Engineer: A tryptophan sits among arginines on a helical face of our target, a DUF433 domain-containing protein from the Terrabacteria group. The binder is an antibody Fv, numbered sequentially along each chain.

Target: MIARQPGIRRGRPILAGTSVSVNRIVRWHKQGIAPEEIGRRIGHVSIAQIYAALTYYHANREAVEADMAGEDEEADRLEQEWYEAERGQR

Starting design: VH: QVQLVQSGAEVKKPGASVKVSCKAFGYTFTDWFIHWVRQAPGQGLEWVGWINSDVGETNYAQKFQGRVTMTRDTSISTAYMELSRLRSDDTAVYYCARFFEILEALDIWGQGTMVTVSS VL: DIQMTQSPSSVSASVGDRVTIACRASESVMNFLNWYQQRPGKAPQLLIYAASRLRSGVPSRFSGSGSGTDFTLTINSLQPEDFATYYCQQSYFVSSTFGGGTKLEIK

Analyst: All the structures and binding effects here are computed predictions, not measurements.

Engineer: Is heavy-chain G26M worth synthesizing for tighter binding?

Analyst: Probably not; predicted binding looks unchanged. In CDR-H1, Gly26 only grazes target Leu78 and Glu81, and methionine finds no lasting partner.

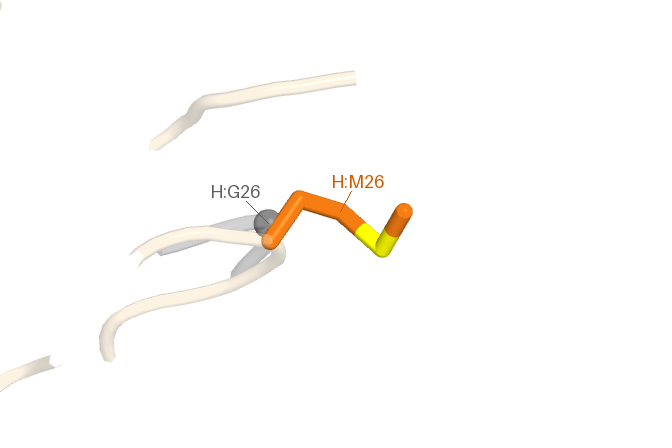
Heavy-chain G26M, with the old residue gray and the new orange; target residues, blue elsewhere, are too distant to appear. In every panel, a dashed line is a polar contact in that particular model; a bond that most other predictions lack is treated as absent in the text.

Engineer: Do heavy-chain Y27N and F33L with light-chain F32Y tighten or loosen the complex?

Analyst: Neither; modelled binding is about the same. Light-chain Tyr32 still packs against target Ile33 and Arg41 and adds a hydrogen bond to Gln31. Heavy-chain positions 27 and 100 lose their packing on target Leu78, and position 33 stops brushing target Ser19. Gains and losses may cancel.

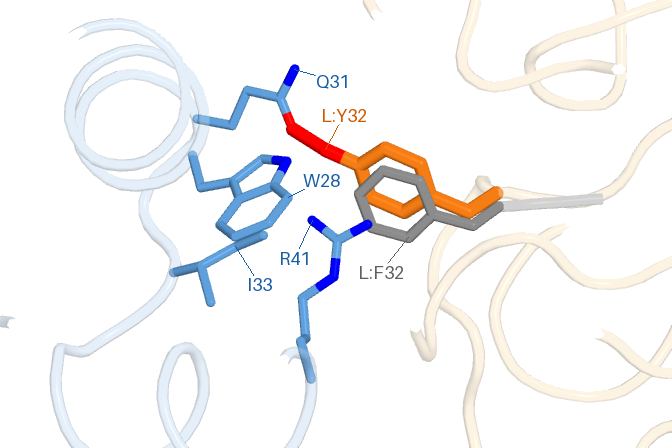
Light-chain F32Y with target Trp28, Gln31, Ile33 and Arg41.

Engineer: How would binding shift with heavy-chain E101D plus light-chain S56K and F93M?

Analyst: It is predicted to weaken. Heavy-chain Glu101, in CDR-H3, forms salt bridges with target Arg9 and Arg24, which a shorter aspartate may struggle to reach. Light-chain Phe93 rests on target Arg40, and light-chain Ser56 skims target Glu79 and Tyr83. The variant has no reliable pose, and no single substitution can be blamed.

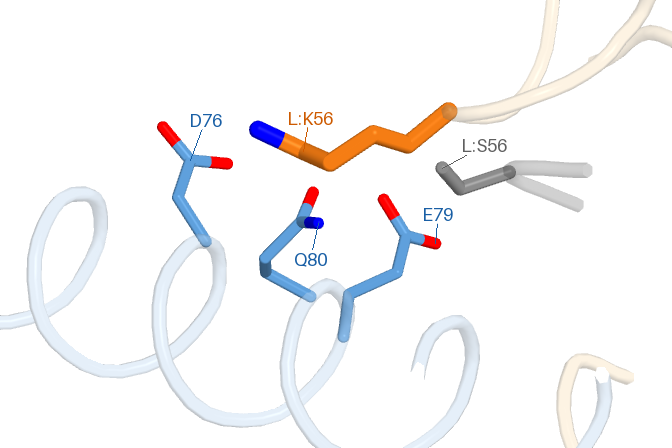
Light-chain S56K with target Asp76, Glu79 and Gln80.

Engineer: Is light-chain R55Q worth making?

Analyst: No, it is expected to bind worse. Arg55, in CDR-L2, lies against target Trp82. Glutamine's placement is uncertain, but it lacks the length and positive charge that may suit that aromatic ring and the nearby target Glu79.

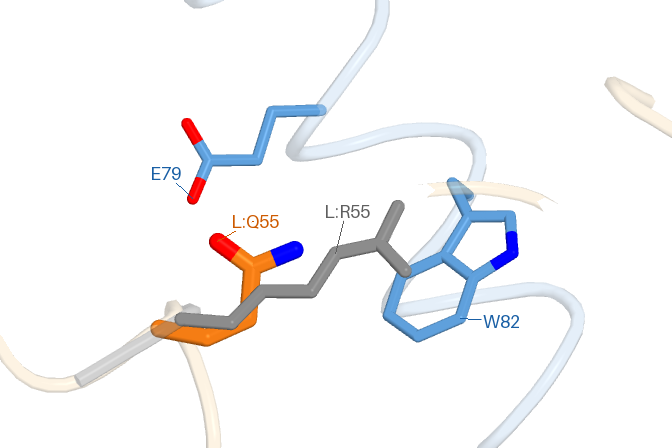
Light-chain R55Q with target Glu79 and Trp82.

Engineer: Do light-chain F32W, S91A and Y92L tighten or loosen the complex?

Analyst: They loosen the modelled complex greatly. All three original residues engage target Arg41, through packing or backbone hydrogen bonds, and light-chain Tyr92 also hydrogen-bonds to target Glu37. Leucine's side chain cannot make that bond, which may contribute, though the new contacts are unresolved.

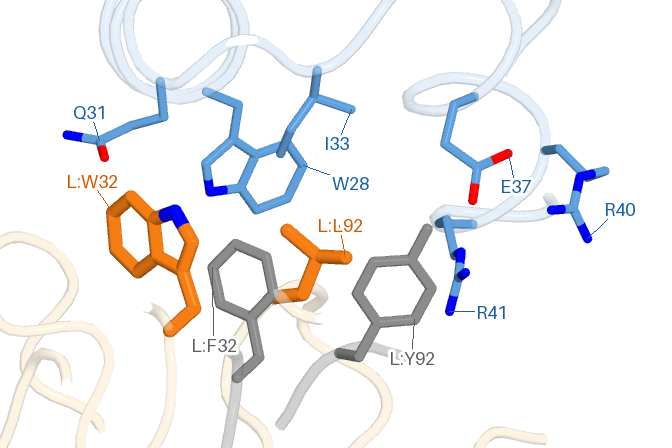
Light-chain Y92L and F32W with target Trp28, Ile33, Glu37 and Arg41.

Engineer: How would binding respond to light-chain M30I, R55Q and Y92G?

Analyst: It is predicted to weaken sharply, with no dependable pose. The original residues touch target Ile33, Trp82, and Glu37 with Arg41, respectively. R55Q alone costs less, so the other substitutions probably add harm, plausibly because glycine removes the tyrosine's ring and hydroxyl.

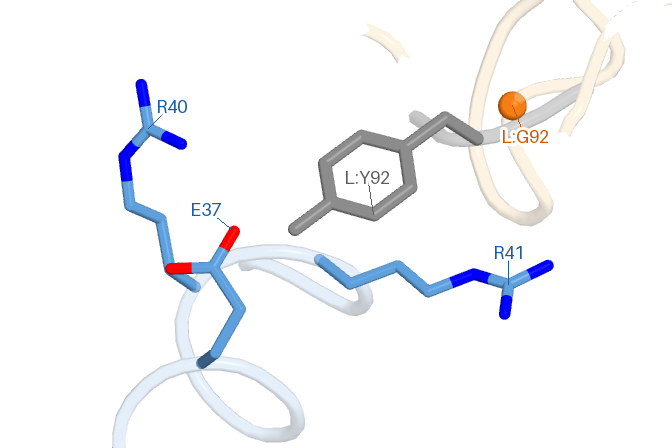
Light-chain Y92G, laid onto the earlier design's pose, with target Glu37, Arg40 and Arg41.

Engineer: Would heavy-chain R98M, F100V and E104V merit synthesis?

Analyst: No, predicted binding is far worse. In CDR-H3, Arg98 brushes target Leu78, and Phe100 covers target Ala75 and Leu78. Heavy-chain Glu104 pairs with target Arg24 and Arg41 and hydrogen-bonds to Trp28. The variant cannot be placed reliably, but small valines would give up both aromatic surface and a matching charge.

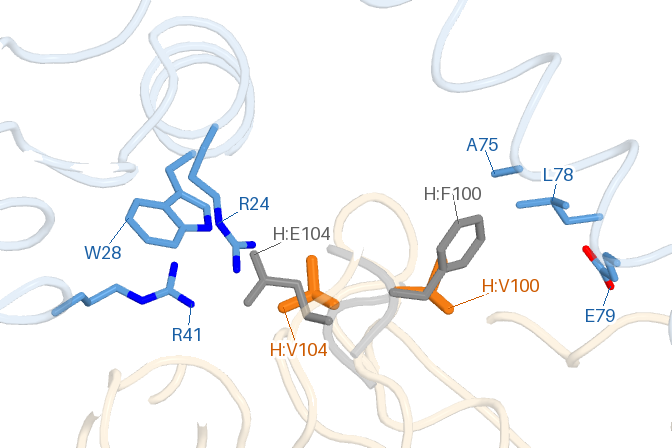
Heavy-chain E104V and F100V with target Arg24, Trp28, Arg41, Ala75 and Leu78.

Engineer: Is the complex tighter or looser with heavy-chain E104Y and D107V plus light-chain F93Y?

Analyst: Much looser in the model, which settles on no trustworthy arrangement. Beforehand, heavy-chain Asp107 has no steady partner and light-chain Phe93 leans on target Arg40. Both trials that replace heavy-chain Glu104 fare badly, suggesting its salt bridges matter, although neither isolates it.

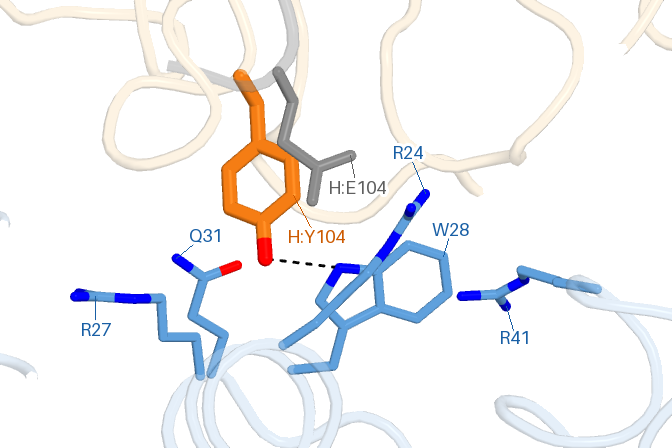
Heavy-chain E104Y with target Arg24, Arg27, Trp28 and Arg41.

Engineer: How would binding shift if the binder took on light-chain V94W?

Analyst: It is predicted to strengthen greatly, making this the running best. Val94, in CDR-L3, hardly reaches target Arg41 and Ile42, whereas tryptophan packs against target Val20, Arg24 and Trp28. Its broad ring probably fills space that valine leaves empty. Elsewhere, heavy-chain Trp32 gains contact with target Leu78, while heavy-chain Glu104 loses its bridge to target Arg41.

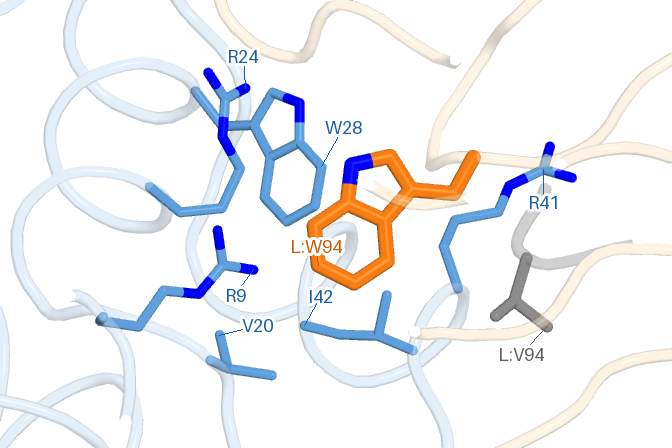
Light-chain V94W with target Val20, Arg24, Trp28, Arg41 and Ile42.

Engineer: On that background, are light-chain M30H, N31S and S56Y worth synthesizing?

Analyst: Yes, likely; predicted binding improves, and all three carry forward. Tyr56 keeps serine's contact with target Tyr83 and adds Gln80, while heavy-chain Arg98 gains a salt bridge to target Glu79. Light-chain positions 30 and 31 keep their partners, target Ile33 and Gln31. Tyrosine's wider coverage of the helix may help, but its share is not isolated.

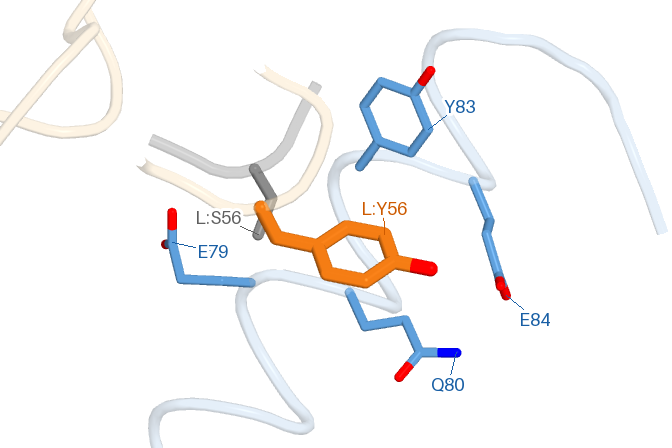
Light-chain S56Y with target Glu79, Gln80, Tyr83 and Glu84.

Engineer: Does light-chain Y92W tighten or loosen the complex?

Analyst: It loosens the modelled complex. Tryptophan touches target Trp28, Ile33, Glu37 and Arg41 but loses tyrosine's hydrogen bond to Glu37. Heavy-chain contacts with target Glu79 and Trp82 also drop away. Extra bulk seems a poor trade for a well-placed hydroxyl.

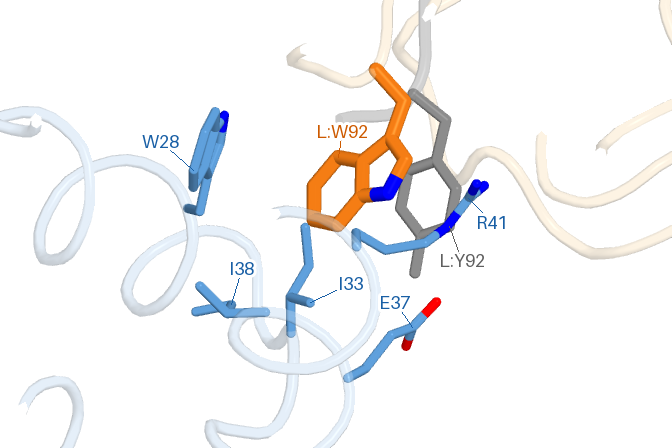
Light-chain Y92W with target Trp28, Ile33, Glu37 and Arg41.

Engineer: What would light-chain S31N do to binding?

Analyst: Predicted binding hardly shifts, so the running best keeps serine. Either small polar residue merely skims target Gln31 from CDR-L1.

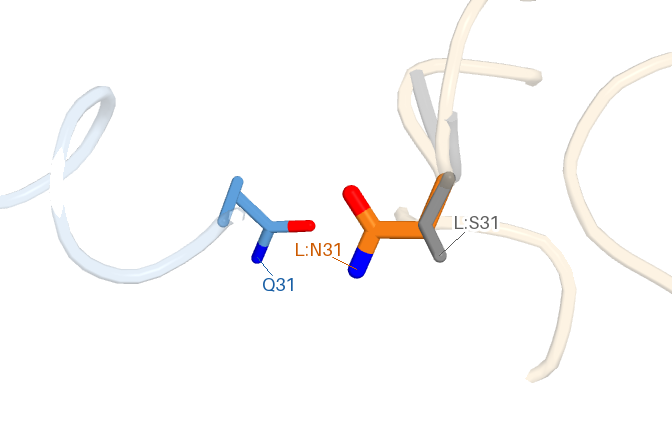
Light-chain S31N with target Gln31.

Engineer: Is heavy-chain D31Q worth making for tighter binding?

Analyst: Probably not; computed binding looks unchanged. This CDR-H1 position trades a salt bridge with target Arg10 for packing on the same residue, so its charge appears dispensable.

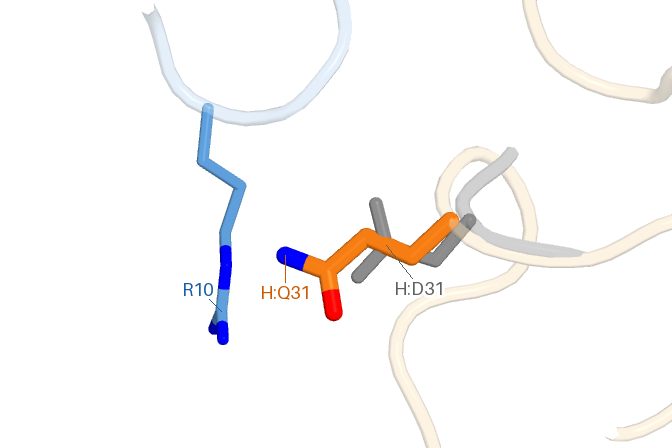
Heavy-chain D31Q with target Arg10.

Engineer: Do heavy-chain N52Y and E101Q with light-chain Y92H tighten or loosen things?

Analyst: They loosen the predicted complex greatly. Heavy-chain Gln101 has hydrogen bonds to target Arg9 and Arg24 in place of salt bridges. Heavy-chain Tyr52 packs on target Arg9 and Ser19, exchanging a hydrogen bond to Ser19 for one to Arg9's backbone. Light-chain His92 keeps its packing but loses the bond to target Glu37. The missing charge and hydroxyl are plausible causes that cannot be separated here.

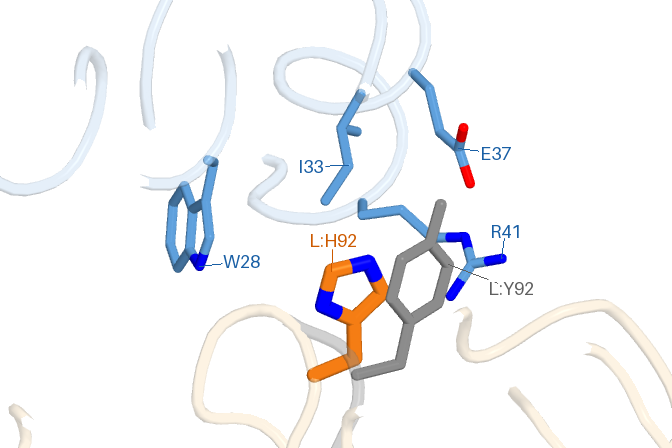
Light-chain Y92H with target Trp28, Ile33, Glu37 and Arg41.

Engineer: How would binding shift with heavy-chain D54E plus light-chain H30Y and S31N?

Analyst: It is expected to strengthen, and this becomes the running best. In CDR-H2, Asp54 only grazes target Gly7 and Ile8; the longer glutamate packs on Ile8 and hydrogen-bonds to Arg9's backbone. Light-chain Tyr30, like histidine, rests on target Ile33. S31N is neutral alone, so the gain probably comes from one or both of the others.

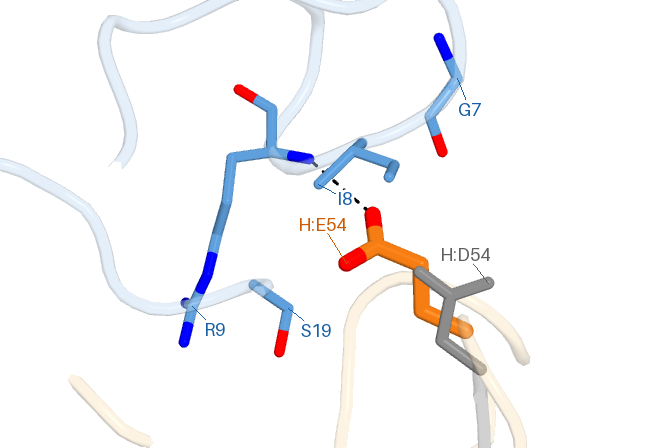
Heavy-chain D54E with target Gly7, Ile8, Arg9 and Ser19.

Engineer: Which design is best overall?

Analyst: That one, with far stronger predicted binding than the start. It differs by heavy-chain D54E and light-chain M30Y, S56Y and V94W.

Final design: VH: QVQLVQSGAEVKKPGASVKVSCKAFGYTFTDWFIHWVRQAPGQGLEWVGWINSEVGETNYAQKFQGRVTMTRDTSISTAYMELSRLRSDDTAVYYCARFFEILEALDIWGQGTMVTVSS VL: DIQMTQSPSSVSASVGDRVTIACRASESVYNFLNWYQQRPGKAPQLLIYAASRLRYGVPSRFSGSGSGTDFTLTINSLQPEDFATYYCQQSYFWSSTFGGGTKLEIK

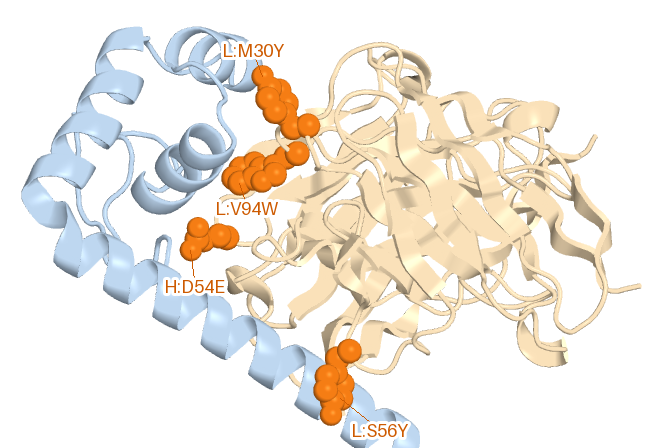
The final complex, with the target pale blue, the binder pale orange and side chains that differ from the start as orange spheres.

Engineer: What does this target want from a binder?

Analyst: The predictions favor aromatics around target Trp28 and Ile33. The clearest cases are light-chain Trp94, against target Arg24 and Trp28, and light-chain Tyr92, which hydrogen-bonds to target Glu37.

They also favor acids at heavy-chain 101 and 104, facing target Arg9 and Arg24, and a long side chain such as glutamate at heavy-chain 54, though that evidence comes from combined substitutions. Along the target helix bearing Glu79, Trp82 and Tyr83, they favor light-chain Arg55 and, less certainly, light-chain Tyr56 and heavy-chain Arg98.

Heavy-chain 26 and 31 and light-chain 31 tolerate the substitutions tried. The predictions argue against shortening or neutralizing heavy-chain Glu101, removing the charge of heavy-chain Glu104 or light-chain Arg55, and replacing light-chain Tyr92, even with a larger ring.